# Exploring a minibinder for a bacterial HNH nuclease domain-containing protein

The target is an HNH nuclease domain-containing protein from bacteria.

Target sequence: MIPVLSQPEPIDFSHRVRNAGQKFLEHTPRPTTKQWIRKEFWRKVLPDMRSAYNQVCAYCAQWIPHGTGNHSIDHFIPRAAQPALAYEWSNYRYVSSRFNSRKGLSTILDPFTLQHGAFVLDFSSFLIKANPDLAVEQKSLVWNTIDILKLNTDDDLVIERQTWTDDYLAGHITFQFLKKMAPFIAFELHRQGRLLES

Starting binder sequence: DDDDDDDDSDSESSRRRRRRYRRYLIYLKDLLEFYEENADSEDSKKFVEALKEKIEKFEEKMKKIDGNEDQDFDEADDLIKEILKSIPQ

The predicted pose of the binder on its target:
């Protein structure tokens, strides 16, 4: 995970999402799971989210393929906790759907307010760890985020980090392409002084 | 001369599981180190001791699997699952 700059709300967001959502919550202030069905107006802005965040997942910092990837909007503050935020653009994160289900109601670090370098990559194992220089409370939040999102226990994520790194170091892709497709890997290669000489 | 039987897929599955177990062990030891450094209450010290014991049990199981003394990969998976469930959130 790396810091993500939050993007501006679409100009028509109130028309497409907020107004209908607020009207629903006026009548149903604390919706049950059944009552949310057919009220998922945020789905209308999934293309806007994908475009605004350059198809990069907020949680793993890897590009999500349009046809073979499963894109999702995560409600950073869960609907069960604050229903009104279900219809607020500022509460949306663009993610692979695997992370949305893993996060559930759990508290994780927010990519929009994340400190640079909080997550570090070990290039010998391709495991992620908390930066040892962080305060203990921040380290705990990083380790909890790694666990909740399964960033080290999902073998596919570990293999993908290795594959992106190996392709760059073998000269198969440029650093600029790596920054676009896997910005966490690119940031960590740069921070650790592992860039190919050019 | 080619006495390689049809256990290549099983052998490759075993190699993937062993690599995964080694990664899990590294990750769990990094977590244990964090909790050890920050254990300052009786409850946190009890948690750290319990976590350490579970990780040692998993590591012992891995050594037996790597040494071909044990083939119970399902027990190793259950130990991992138990450890991961015990991590506070």
């Amino acid at each position: 995970m790396i810091p993500v700059l939050s993007q501006p709300e679409p100009i028509d967001f109130s028309h497409r999402v907020r107004n209908a959502g607020q009207k629903f919550l006026e009548h149903t202030p604390r919706p049950t799971t059944k009552q949310w069905i057919r009220k998922e107006f945020w789905r209308k802005v999934l293309p806007d989210m994908r475009s605004a965040y350059n198809q990069v997942c907020a949680y793993c910092a890897q590009w999500i393929p349009h046809g073979t990837g499963n894109h999702s909007i995560d409600h950073f503050i869960p609907r069960a906790a604050q229903p009104a935020l279900a219809y607020e653009w500022s509460n949306y994160r663009y993610v692979s759907s695997r992370f949305n289900s893993r996060k559930g109601l759990s508290t994780i670090l927010d990519p929009f307010t994340l400190q640079h370098g909080a997550f570090v990559l070990d290039f010998s194992s391709f495991l992620i760890k908390a930066n040892p220089d962080l305060a203990v409370e921040q380290k705990s939040l990083v380790w909890n985020t790694i666990d909740i999102l399964k960033l080290n226990t999902d073998d596919d994520l570990v293999i993908e980090r290795q594959t992106w790194t190996d392709d760059y170091l073998a000269g198969h892709i440029t650093f600029q392409f790596l920054k676009k497709m896997a910005p966490f890997i690119a940031f960590e290669l740069h921070r650790q002084g592992r860039l190919l000489e050019s | 001369d080619d006495d390689d039987d049809d256990d290549d897929s099983d052998s490759e599955s075993s190699r993937r599981r062993r690599r995964r177990y080694r990664r899990y062990l590294i990750y769990l030891k990094d977590l244990l180190e964090f909790y050890e450094e920050n254990a300052d209450s009786e409850d946190s010290k009890k948690f750290v001791e319990a976590l350490k014991e579970k990780i040692e049990k998993f590591e012992e199981k891995m050594k037996k699997i790597d040494g071909n003394e044990d083939q119970d990969f399902d027990e190793a998976d259950d130990l991992i699952k138990e450890i991961l469930k015990s991590i506070p959130q």

Every structure and outcome here is a computed prediction, untested by experiment.

## 1. Tyr24Trp

Q: Would Tyr24Trp make the binder bind any differently from the reference, meaning the best design so far?

A: Yes, more weakly, by prediction. In the starting design, Tyr24 on the binder's first helix rests against target Thr153 and hydrogen-bonds to its backbone. Tryptophan keeps the contact but loses the bond, and its bulkier ring may suit this target loop less well. The starting design remains the reference.

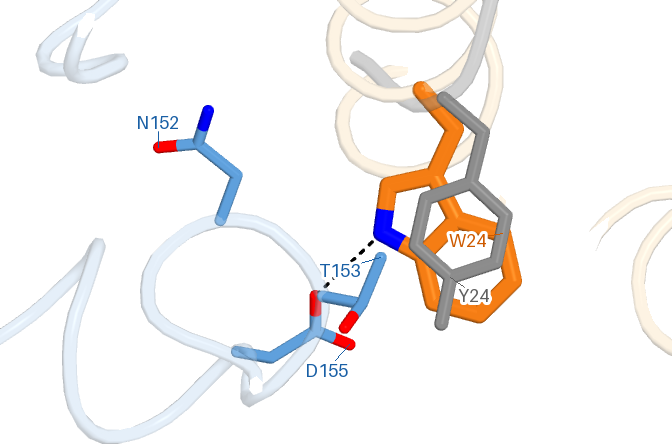
Tyr24Trp beside target Asn152, Thr153 and Asp155, with the old side chain gray, the new one orange and target residues blue. Here and below, any dashes link polar atoms that lie close in one sampled model; the text follows the consensus of the predictions, so the two can differ.

## 2. Tyr24Phe/Asn38Ser

Q: Would Tyr24Phe/Asn38Ser make the binder better?

A: Probably not; it looks worse. Phenylalanine still meets target Thr153 but lacks the hydroxyl for the hydrogen bond. Farther along the helix, Ser38 only grazes target Val136, where asparagine packs, while binder Glu37 gains a salt bridge to target Lys139. The missing hydrogen bond is a plausible cost, though either substitution could contribute. Neither is kept.

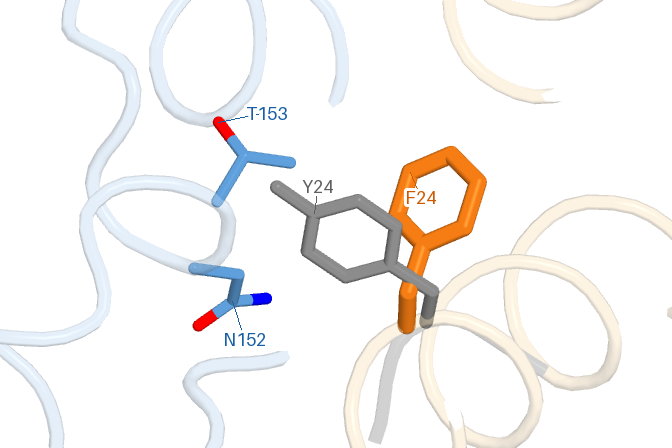
Tyr24Phe beside target Asn152 and Thr153.

## 3. Tyr24Ser/Phe34Ile

Q: How would binding shift if the binder took on Tyr24Ser/Phe34Ile?

A: It would likely weaken sharply, and no reliable bound arrangement emerges. In the reference, Phe34 on the first helix lies across target Val136, Lys139, Ser140 and Trp143. Isoleucine may cover that helical surface poorly, and serine may be too short to reach target Thr153. Both are dropped.

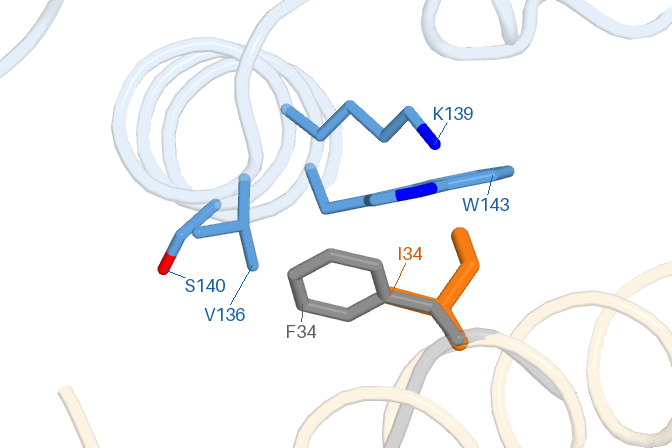
Phe34Ile, overlaid on the reference pose, near target Val136, Lys139, Ser140 and Trp143.

## 4. Asp1Ser

Q: If Asp1Ser went into the binder, would the complex be more or less stable?

A: About equally stable, as modelled. Neither residue makes lasting contact with the target from the binder's N-terminal loop, so this charge seems unimportant. The reference keeps Asp1.

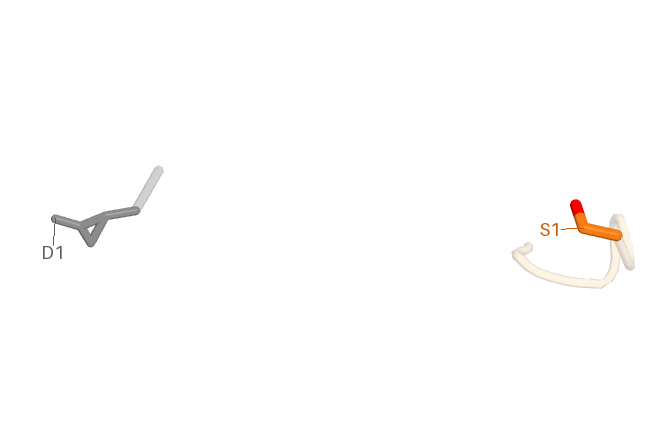
Asp1Ser, with the earlier binder overlaid on the candidate's pose.

## 5. Asp30Gly/Ile87Met

Q: Would Asp30Gly/Ile87Met leave the binder binding any differently from the reference?

A: Yes, it is predicted to bind far more weakly, and its placement becomes uncertain. In the reference, Asp30 leans on target Trp143, while Ile87 in the binder's tail brushes target Asp147. Glycine removes a contacting side chain and could loosen the first helix, but its effect cannot be separated from methionine's. The pair is set aside.

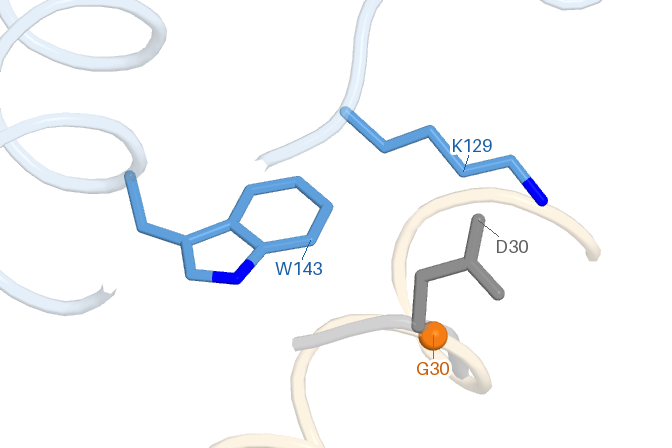
Asp30Gly, overlaid on the reference pose, near target Lys129 and Trp143.

## 6. Ile65Leu/Gln89Arg

Q: Would Ile65Leu/Gln89Arg make the binder better?

A: Probably, yes. At the binder's C-terminus, Gln89 only skims target Ser106, Asn144, Asp147 and Ile148. Arginine forms a salt bridge with that aspartate and packs against the isoleucine, a natural role for a long, positively charged side chain. Binder loop position 65 has no persistent target contact either way, so arginine is the likelier contributor, though it is not tested alone. Both substitutions enter the reference.

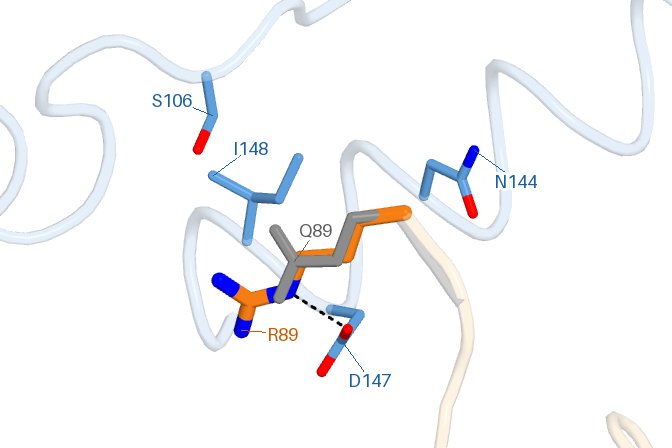
Gln89Arg among target Ser106, Asn144, Asp147 and Ile148.

## 7. Tyr24Ile/Tyr27Phe/Arg89Leu

Q: How would binding shift with Tyr24Ile/Tyr27Phe/Arg89Leu?

A: It would likely weaken greatly, leaving no trustworthy complex to inspect. The reference's Tyr27, on the first helix, nestles among target Trp143, Ile146, Asn152 and Thr153. This candidate removes its hydroxyl, along with Tyr24's hydrogen-bonding group and the charge that pairs with target Asp147. Hydrophobic replacements may be unable to stand in for these polar groups, but the individual costs are unknown. None carries forward.

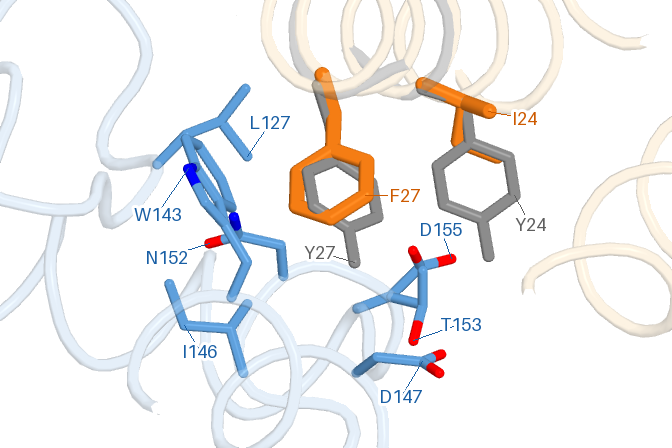
Tyr27Phe and Tyr24Ile, overlaid on the reference pose, near target Trp143, Ile146, Asn152 and Thr153.

## 8. Arg20Tyr/Ile26Arg/Phe34Tyr

Q: With Arg20Tyr/Ile26Arg/Phe34Tyr, would the complex be more or less stable?

A: Much less stable, by prediction, with no dependable docking. On the reference's first helix, Arg20 forms a salt bridge with target Asp155, and Ile26 sits against target Leu127. The substitutions remove the first contact's positive charge, put a charge into the hydrophobic second, and add a hydroxyl to the binder's Phe34 ring. Any of these could hurt, and all are discarded.

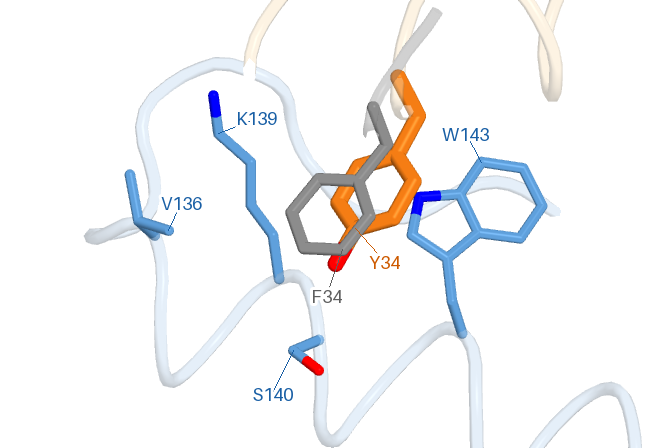
Phe34Tyr beside target Val136, Lys139, Ser140 and Trp143.

## 9. Arg20Lys/Tyr27Ala

Q: Would Arg20Lys/Tyr27Ala change how tightly the binder holds the target?

A: Yes, the expected hold is far weaker, and no convincing binding position appears. Alanine removes the ring that spans target Trp143, Ile146, Asn152 and Thr153. Lysine stays positive but may meet target Asp155 differently from arginine. Losing the ring seems the harsher change, although the pair leaves that unproven. The reference stands.

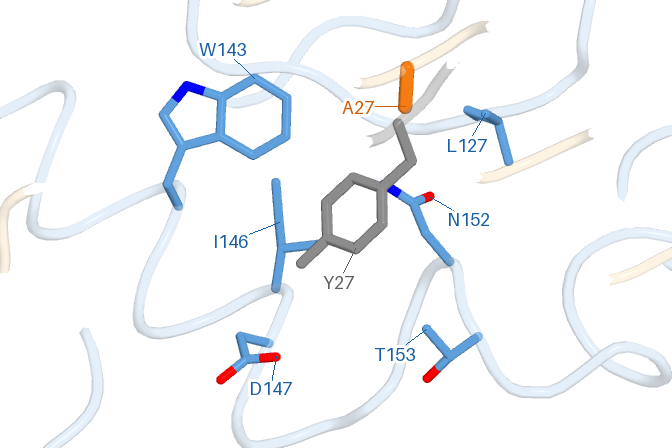
Tyr27Ala near target Trp143, Ile146, Asn152 and Thr153.

## 10. Leu51Phe

Q: Would Leu51Phe make the binder better?

A: Probably, yes. Position 51, on the binder's second helix, makes no sustained target contact with either side chain. Elsewhere, binder Ile87 now settles against target Asp147. The larger ring may adjust the binder's internal packing and so position its tail, but the contacts do not establish this. Phe51 joins the reference.

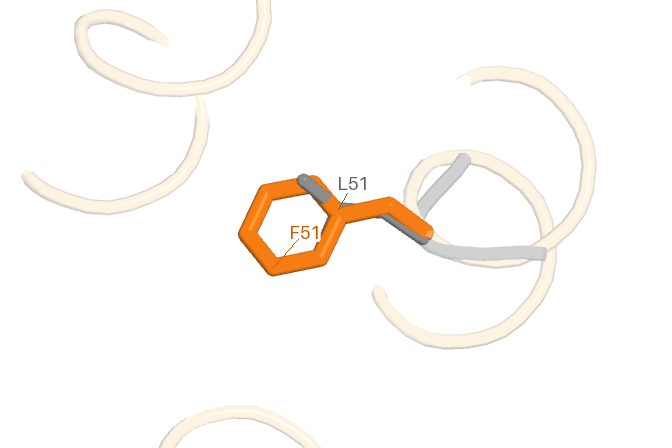
A close view of Leu51Phe in the binder.

## 11. Asp10Met/Tyr24Gln/Asn38Thr

Q: How would binding shift if the binder took on Asp10Met/Tyr24Gln/Asn38Thr?

A: It would probably not shift. Binder loop position 10 stays out of steady contact, and Thr38 preserves the packing against target Val136. Gln24 loses the hydrogen bond and scarcely reaches target Thr153, so that bond is evidently not indispensable. Perhaps a flexible polar residue is easier to accommodate than a ring without the bond, or other substitutions compensate; the contacts do not settle it. The reference is unchanged.

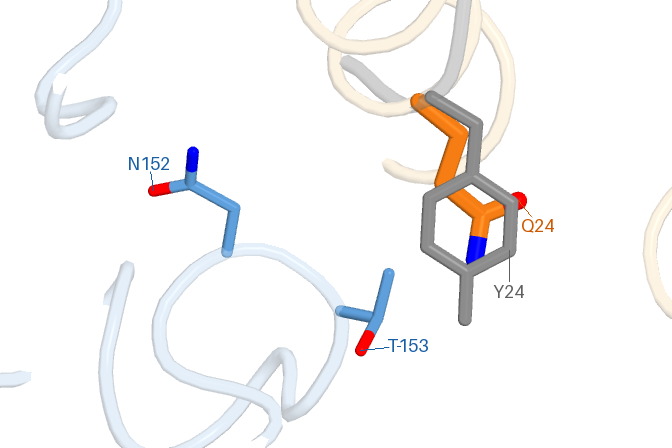
Tyr24Gln beside target Asn152 and Thr153.

## 12. Asp77Glu

Q: If Asp77Glu went in, would the complex be more or less stable?

A: About equally stable, as computed. This third-helix position keeps its negative charge and has no regular target contact before or after. The salt bridge from binder Arg20 to target Asp155, also seen in the starting design, reappears without evident benefit. Asp77 stays.

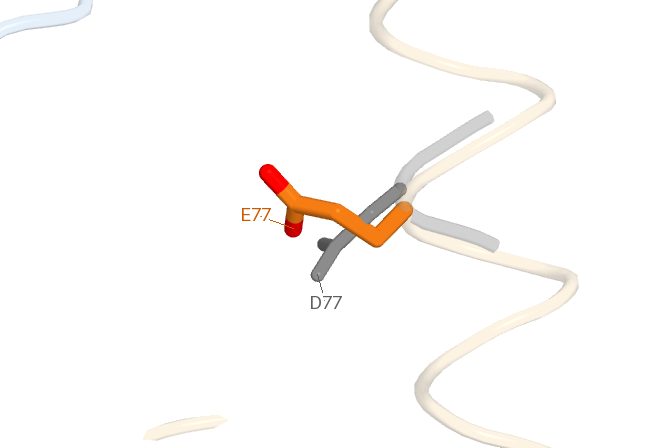
A close view of Asp77Glu in the binder.

## 13. Leu31Glu

Q: Would Leu31Glu leave the binder binding any differently from the reference?

A: Yes, predicted binding is far weaker, and the candidate cannot be placed reliably. Leu31 on the binder's first helix presses against target Trp143. Glutamate probably costs hydrophobic packing while forcing a charge into a sheltered spot beside the ring. Here the loss traces to a single substitution, and leucine is retained.

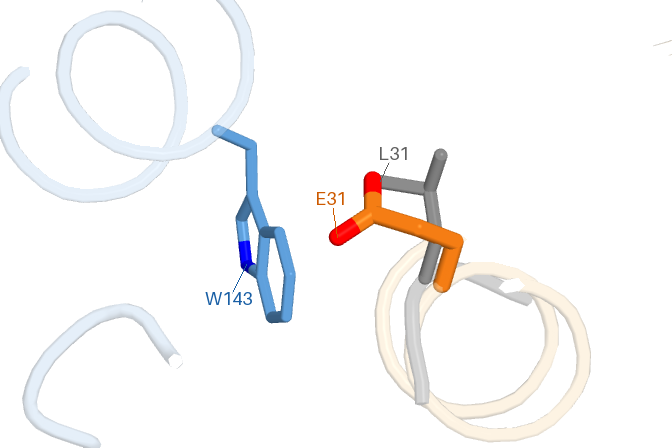
Leu31Glu, overlaid on the reference pose, beside target Trp143.

## 14. Leu28Met/Asn38Ala/Glu69Ser

Q: Would Leu28Met/Asn38Ala/Glu69Ser make the binder better?

A: Probably, yes. Ala38 gives up most of asparagine's contact with target Val136, while neighboring binder Glu37 packs there and forms a salt bridge with target Lys139. Small, helix-favoring alanine may help Glu37 settle, though the same bridge appears in the poorer Tyr24Phe/Asn38Ser candidate and so guarantees nothing. Binder positions 28, in the first helix, and 69, in a loop, have no lasting target contacts but could act indirectly. All three substitutions enter the reference.

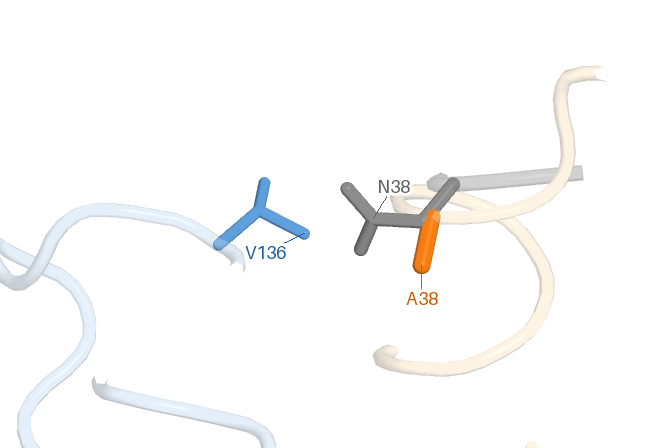
Asn38Ala beside target Val136.

## 15. Phe34Val/Ile87Lys

Q: How would binding shift with Phe34Val/Ile87Lys?

A: It would likely weaken a great deal. The smaller Val34 still touches target Lys139 and Trp143 but loses Val136 and Ser140. Binder Lys87 gains a salt bridge to target Asp147, while binder Arg89 loses both that partner and target Ile148, suggesting that the two positive charges compete. Binder Leu84, on the third helix, also loses target Thr153. Either substitution could drive the decline, and neither is kept.

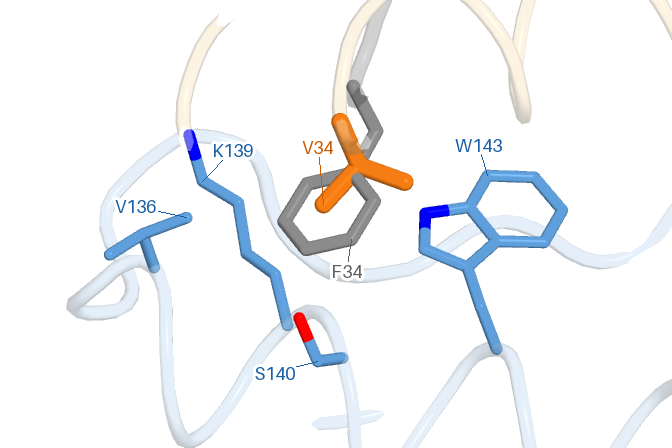
Phe34Val beside target Val136, Lys139, Ser140 and Trp143.

## What this target wants from a binder

The best design carries Leu28Met/Asn38Ala/Leu51Phe/Ile65Leu/Glu69Ser/Gln89Arg. It is predicted to be far better than the start, with a confidently modelled interface.

Final binder sequence: DDDDDDDDSDSESSRRRRRRYRRYLIYMKDLLEFYEEAADSEDSKKFVEAFKEKIEKFEEKMKKLDGNSDQDFDEADDLIKEILKSIPR

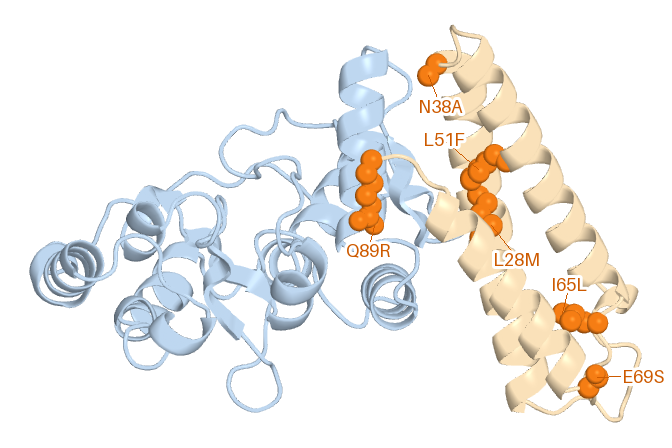
The final complex, with the target pale blue, the binder pale orange and side chains that differ from the start as orange spheres.

The predictions favor a first helix that covers the surface around target Trp143 with large aromatic and hydrophobic side chains: Tyr27, Leu31 and Phe34. Binder Ile26 adds hydrophobic contact with target Leu127. At target Thr153, alongside binder Leu84, hydrogen-bonding Tyr24 is preferred to the other rings tried, although glutamine is tolerated in one combination.

Around this center, the favored design pairs charges: binder Arg20 with target Asp155, binder Asp30 with target Lys129, binder Glu37 with target Lys139, and binder Arg89 with target Asp147. Away from the interface, phenylalanine is favored over leucine at binder position 51.

The clearest thing to avoid is a negative charge at binder position 31. On the less direct evidence of combined substitutions, the predictions also disfavor removing the rings at 27 or 34, placing glycine at 30, and adding a rival positive charge at 87.